Mutating a nanobody against malate dehydrogenase

The target was malate dehydrogenase from leotiomyceta, possibly one domain of it.

Target sequence: MVKAVVAGASGGIGQPLSLLLKNSPLIDELALYDVVNTPGVAADLSHISSRAKISGHLPANDGAKAAFKDADIIVIPAGIPRNGDLLPMQRAPL

Starting nanobody, numbered sequentially along the chain: EVQLVESGGGLVQPGGSLRLSCAASGFTSNIGADYWVRQAPGKGLEWVATIRNLFGKIYYVDSVKGRFTISRDNAKKSLYLQMNSLRAEDTAVYYCARSKIILFGGPPGGFPFDYRGQGTLVTVSS

The two are predicted to dock like this:
Amino acid sequence: MVKAVVAGASGGIGQPLSLLLKNSPLIDELALYDVVNTPGVAADLSHISSRAKISGHLPANDGAKAAFKDADIIVIPAGIPRNGDLLPMQRAPL
Amino acid sequence: EVQLVESGGGLVQPGGSLRLSCAASGFTSNIGADYWVRQAPGKGLEWVATIRNLFGKIYYVDSVKGRFTISRDNAKKSLYLQMNSLRAEDTAVYYCARSKIILFGGPPGGFPFDYRGQGTLVTVSS
């Protein structure tokens, strides 16, 4: 069981990236996370007949925790604003 | 439990070749980004090469392009670095590393790694 997350999934790069990953044979679960629109993006992409089960997540109601739980890989479009923060789990040192 | 174990280092003359191996265990998939990084004596870590298996993309630092080749064998769960035309400045401890995070469309030598092996020493000297 392989879970991938797209953080920033509703943006101009995030939506095509989500489509690319929805079609990947390497992924069983695809969680989309952004501050807006991810349930709609996920609903649109759920019509693709492919392996990955897709879900959309927003910050409300601990949505970040749900999106990133058990993630094997997190893919972030370059150019997502980073004002003070990467995602909470992403400050791991070398 | 996740482990990365490097091997294949040694002493080699300038112009020589070595093949480094990185055996991975405890991973459920080979989907992440894998890296080779190195640390010369008394220096910080330098990124060398990246393979992004999810996207089928490979990247190298300019100083090793044309001399080093990163590859992966998914059946053996192993990462390789073929090093040719070695120079004294390639002397370093070489580490394989993995990151759960990929910056799509961003720099290939990215953020700090989630995991790194113990390293294997490569010495290039006459």

All structures and binding outcomes were computed, not measured.

1. The first mutant was S29P/I102L/P112L. Binder S29 had grazed target V2, P112 had rested on target P93, and I102 had packed against target I73 and V75 while forming backbone hydrogen bonds with I74 and I76. Given these mutations, it was expected to bind far more weakly than the starting design, which remained the running best. No reliable pose emerged, leaving the cause unknown.

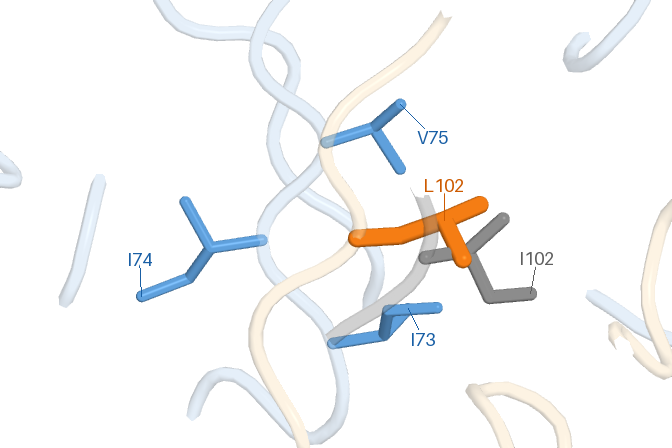
I102L beside target I73, I74 and V75, with the old side chain gray, the new one orange and target residues blue. Only one of the repeated predictions is pictured each time, with dashes for its possible hydrogen bonds; a bond that most other predictions lack is treated as absent in the text.

2. In F55Y/L103Y, binder F55 had contacted target L17, L20, L21 and V75, and L103 had touched target I76. By the model's reckoning, this was a much weaker binder than the running best. It could not be placed confidently. A hydroxyl at 55 may have been costly to bury among aliphatic side chains, although L103Y could also have contributed.

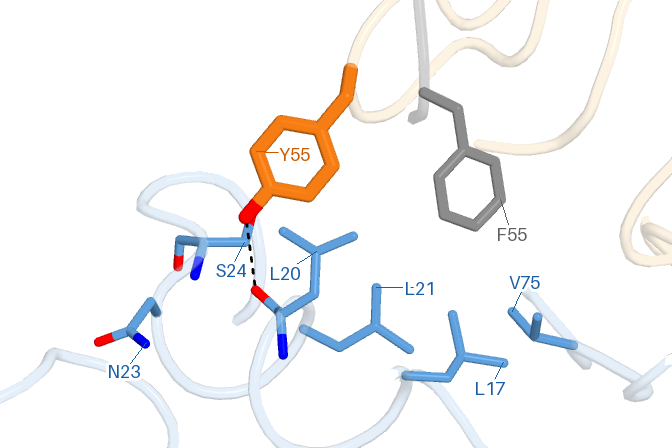
F55Y beside target L17, L20, L21 and V75.

3. I101V/P112L altered CDR3, where I101 had lain against target I74 and I76, and P112 against target P93. Predictions suggested that the pair might render the binder more potent, and it became the running best. Both new residues kept those partners, and binder I31 gained target D72. A better hydrophobic fit was plausible, but neither mutation could be credited alone.

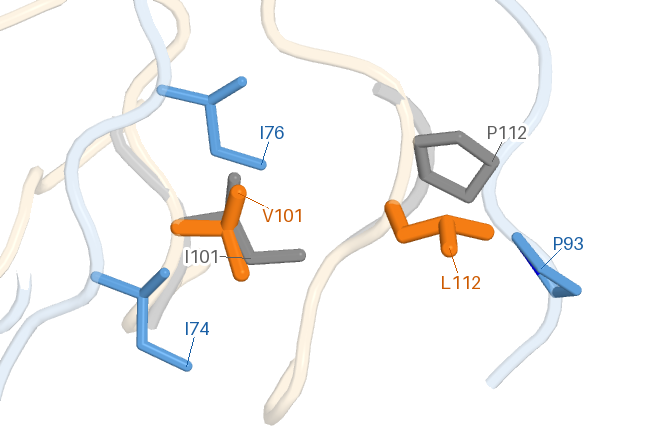
I101V/P112L near target I74, I76 and P93, with the old binder laid onto the new pose.

4. I102Y/P107I replaced binder I102, which sat on target strand residues I73 and V75, and P107, which had no stable contact. The prediction was that this probably impaired binding severely. No dependable pose was found; tyrosine may have been too bulky to lie against the strand.

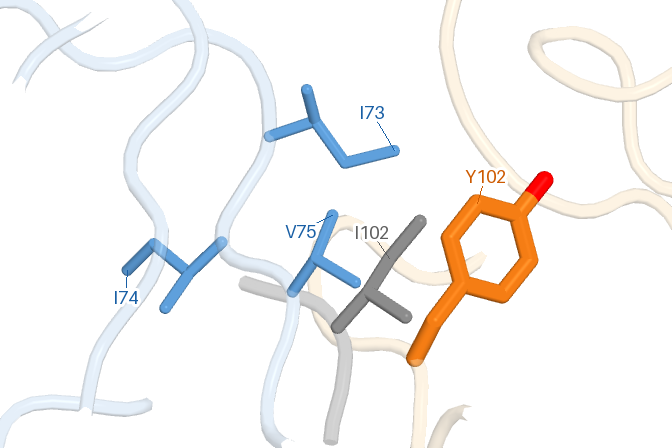
I102Y beside target I73, I74 and V75.

5. In L54W/Y115F, binder L54 had nestled among target L21, L26, I27 and I73, while Y115 had no steady partner. With the pair introduced, predicted affinity fell sharply. The binding geometry was unresolved, but the large indole at 54 may have overfilled its hydrophobic site.

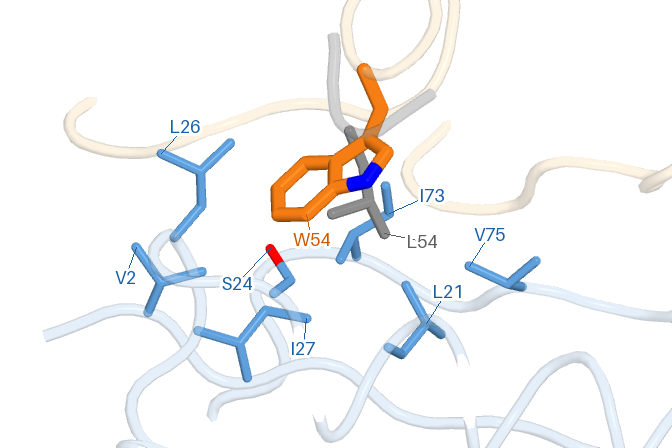
L54W among target L21, L26, I27 and I73.

6. I31L/I102V changed binder I31, which touched target V2, L26, D72 and I73, and I102, which touched target I73 and V75. Given both mutations, the mutant was expected to fall far short of the running best. The pose shifted and L31 retained only target V2. V102 kept its backbone bonds and target I73 but lost V75, suggesting that side-chain reach mattered alongside backbone pairing.

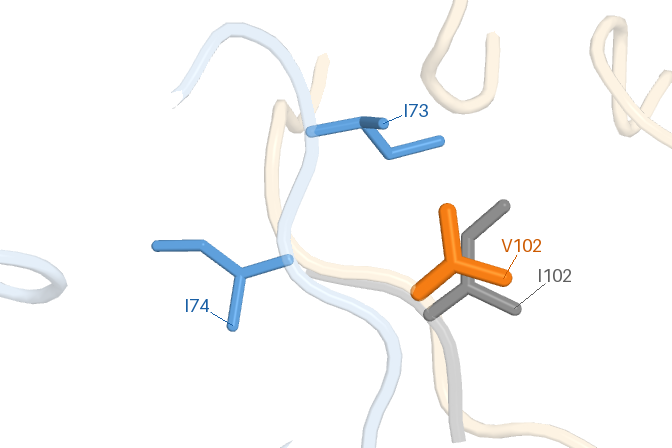
I102V beside target I73 and I74, with the old binder laid onto the new pose.

7. In F104V/G109I, binder F104 had packed against target L17 and bonded to the backbone of I76 and A78; G109 had no lasting contact. The model judged this a far weaker binder than the running best and gave no trustworthy pose. Valine may have been too short to reach the target helix, or the loop may have needed glycine's flexibility.

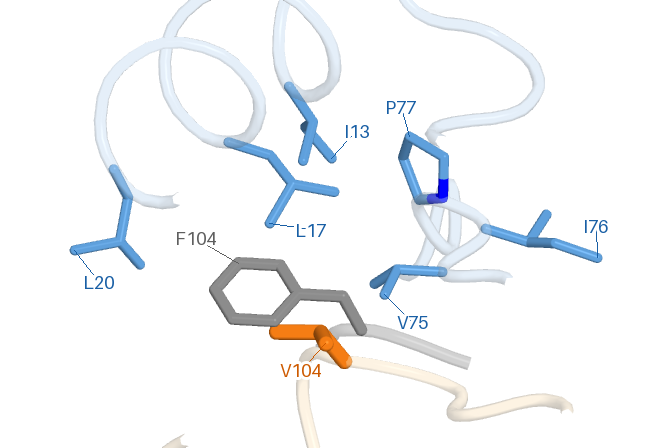
F104V near target I13, L17 and L20, laid onto the earlier design's pose.

8. L54F/K100F/G110P replaced binder L54, in the patch around target L21 and I27, K100, which touched target D72 and paired with the I74 backbone, and the noncontacting G110. The calculation indicated that these might make the binder less potent. F54 added target S24, F100 kept its partners and D114 met target R91, but I31 lost target V2 and L26, and S29 lost target D72. The gains may have come at CDR1's expense.

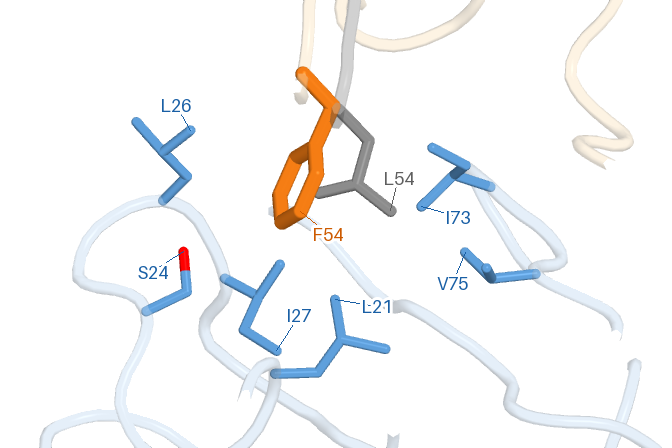
L54F among target L21, S24, L26, I27 and I73.

9. K100D/D114G changed binder K100, beside target D72, and D114, which lacked a steady partner. According to the prediction, this probably weakened binding greatly. No convincing complex resulted. Repulsion between the new aspartate and target D72 was one possible cause.

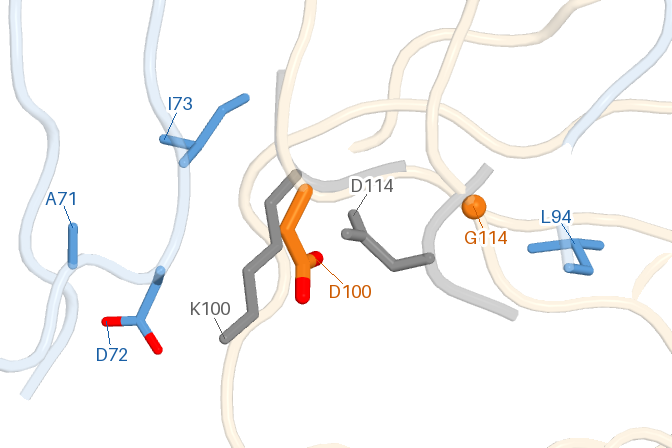
K100D/D114G with target D72, I73 and L94, laid onto the earlier design's pose.

10. In L103W/F111E, binder L103 had contacted target I76 and A78, while F111 had brushed target R91, A92 and P93. With these introduced, predicted affinity held about steady, and the running best was kept. W103 reached additionally to target I80, R82 and L87, whereas E111 made no stable contact. The effects may have cancelled, or both may have been small.

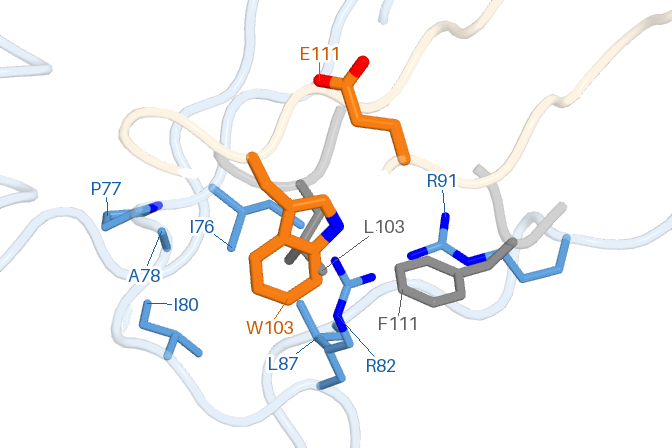
L103W/F111E with target I76, A78, I80, R82, L87 and R91.

11. P107Y/D114M altered two CDR3 residues without persistent target contacts. Given this pair, binding was expected to fall far below that of the running best. No pose was reliable, and the earlier contacts did not explain the loss.

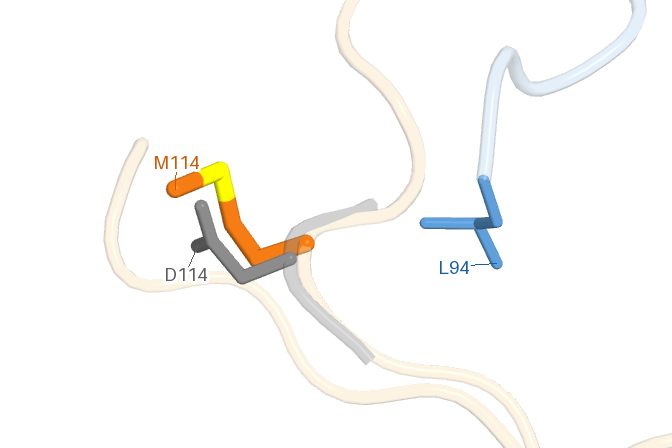
D114M near target L94, laid onto the earlier design's pose.

12. In G105N/G110A/L112I, binder G105 had skimmed target A78, G110 had no regular partner, and L112 had rested on target P93. By the model's estimate, this was a weaker binder than the running best. I112 traded P93 for target M89 through A92, N105 grazed target I13 and A78, and F104 gained target L20. Losing P93, or two flexible glycines, may have outweighed the added packing.

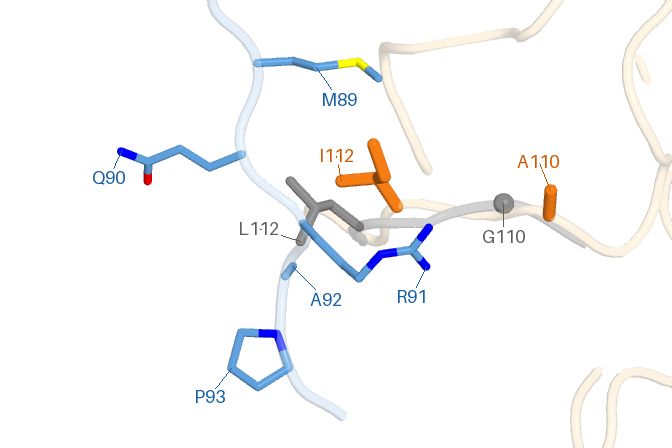
L112I/G110A beside target M89 through P93.

13. I31V/K100N/F111D replaced binder I31, on target V2, L26, D72 and I73; K100, on target D72 and I74; and F111, lightly touching target R91 through P93. Modelling suggested that these might make the binder more potent, and all three were carried forward. V31 kept target V2 and I73, N100 kept only the backbone bond to target I74, and D111 had no steady contact. Binder F104 gained target L20, but so had it in the previous mutant, so the contacts did not clearly explain the improvement.

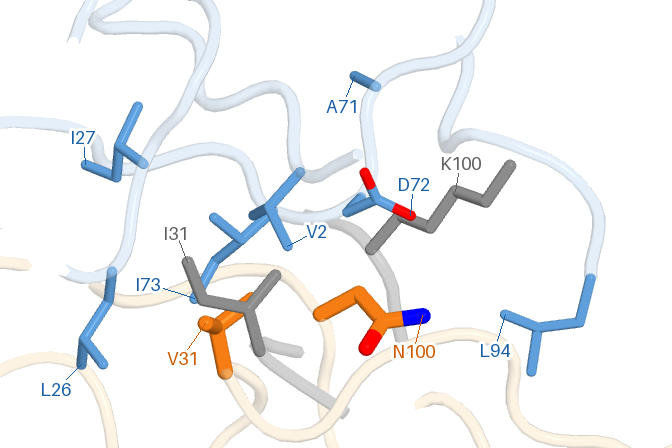
I31V/K100N with target V2, L26, D72 and I73.

14. In F55K/N100M/D114E, binder F55 had covered target L17, L20, L21 and V75, N100 had paired with target I74, and D114 had grazed target R91. Together they probably impaired binding badly, as computed. The mutant had no settled pose. Placing a charged lysine among the target's helix leucines was a likely penalty.

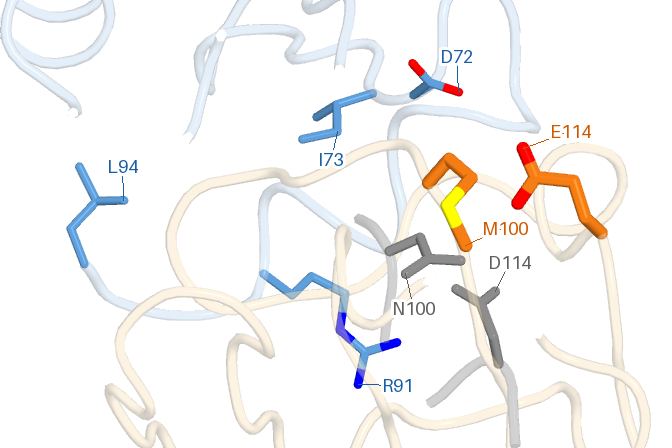
N100M/D114E with target D72, I73, R91 and L94.

15. I102T/F104L changed two backbone-paired binder residues: I102, packed against target I73 and V75, and F104, against target I13, L17, L20 and V75. With both introduced, modelled affinity dropped steeply. No pose could be assigned with confidence. A polar threonine and a smaller leucine may have covered this nonpolar surface poorly.

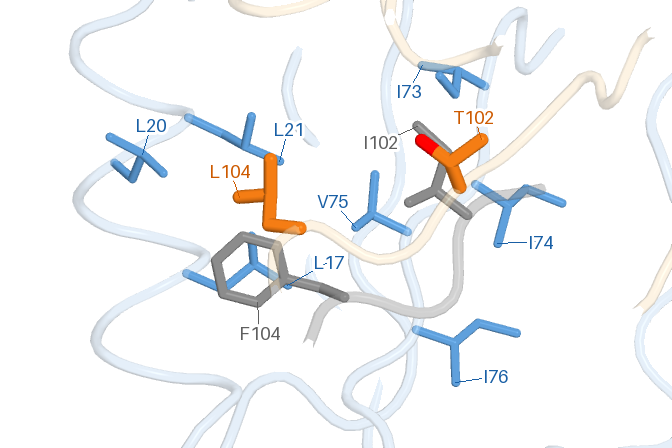
I102T/F104L near target L17, L20, I73 and V75, laid onto the earlier design's pose.

16. F104I/D114W replaced the same binder phenylalanine and D114, which lightly touched target R91. Given these mutations, the mutant was expected to fall short of the running best. I104 kept its backbone bonds but lost target I13 and L20, and W114 found no stable partner. Binder V101 gained target I74, while I102 lost target V75. Isoleucine seemed unable to match the ring's reach across the helix.

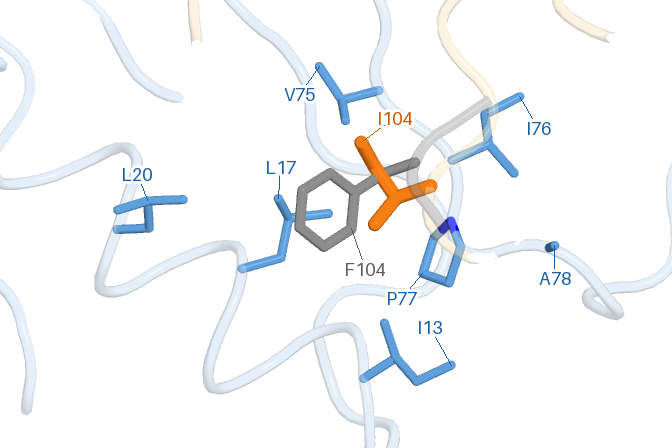
F104I beside target I13, L17, L20 and V75.

17. F27L/T28H altered CDR1, where F27 had no steady contact and T28 hydrogen-bonded to target D72. The prediction was that this might increase binding potency, and the mutant became the running best. L27 still lacked a partner and H28 only brushed target D72. Elsewhere, S99 gained a hydrogen bond to target R91, V101 met target I74, and L112 met target A92, suggesting an indirect benefit through the seating of CDR3.

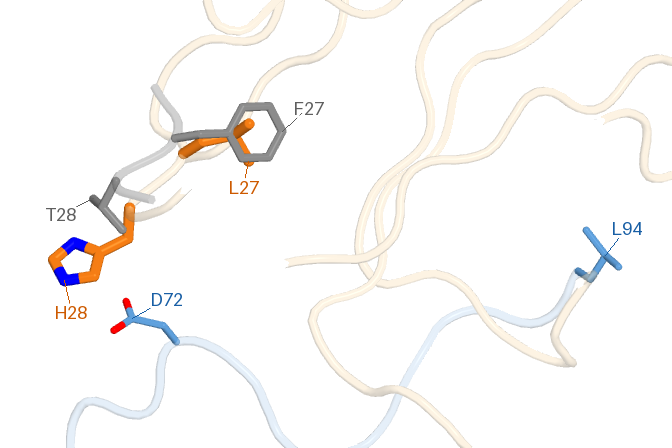
F27L/T28H with target D72 and L94.

18. In S99W/F104E, binder S99 had hydrogen-bonded to target R91, and F104 had lain on target L17 and L20. By the model's reckoning, the mutant bound far more weakly than the running best. Its placement was uncertain. Burying a carboxylate among leucines, or replacing the small hydrogen-bonding serine, could each have been responsible.

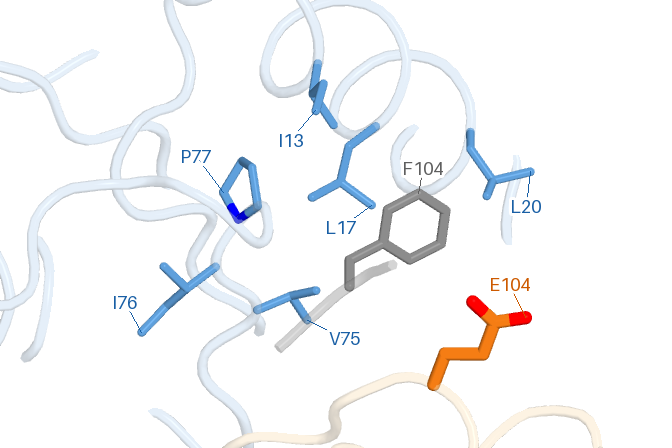
F104E near target I13, L17 and L20, laid onto the earlier design's pose.

19. D111N/L112E/F113L changed a binder stretch that now formed backbone bonds with the target's C-terminal loop. D111 also made a salt bridge with target R82, L112 packed against target R91 through P93, and F113 against target L94. Calculation suggested that the mutations might leave the binder far less potent. No credible pose remained, perhaps because charge pairing and hydrophobic packing were disturbed together.

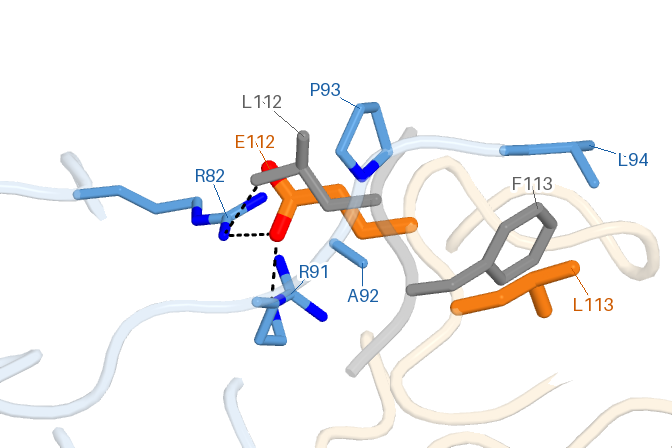
L112E/F113L beside target R82 and R91 through L94.

The best design overall was mutant 17, which carried F27L/T28H/I31V/K100N/I101V/F111D/P112L and was predicted to bind far better than the start, with a confidently modelled interface.

Final sequence: EVQLVESGGGLVQPGGSLRLSCAASGLHSNVGADYWVRQAPGKGLEWVATIRNLFGKIYYVDSVKGRFTISRDNAKKSLYLQMNSLRAEDTAVYYCARSNVILFGGPPGGDLFDYRGQGTLVTVSS

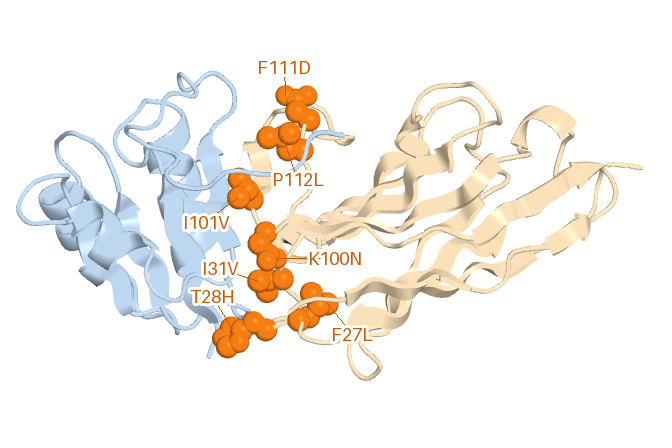
The final complex, with the target pale blue, the binder pale orange and side chains differing from the start as orange spheres.

The predictions favor a binder whose CDR3 pairs with the target strand, using backbone hydrogen bonds from positions 100, 102 and 104 to target I74, I76 and A78. Nonpolar side chains surround this pairing: binder V101 and L103 on target I76, I102 on target I73 and V75, and F104 on target helix residues L17 and L20. Every mutant replacing I102 or F104 fared worse, though each carried other mutations too. Binder L54 and F55 extend the hydrophobic cover around target L21, and a small branched V31 suits target V2 and I73.

On the target's loops, the favored design sets binder D111 and D114 against target R82 and R91, a small polar S99 against target R91, and hydrophobic L112, F113 and framework L45 around target P93 and L94. Neutral asparagine was accommodated at binder position 100, and there appeared to be room for tryptophan at 103. With the caution that no mutation was tested alone, the predictions argue against polar or charged residues at 55, 102, 104 and 112, aromatic bulk at 54 or 102, smaller side chains at 102 or 104, an acid at 100, and replacing D114 or the CDR3 glycines.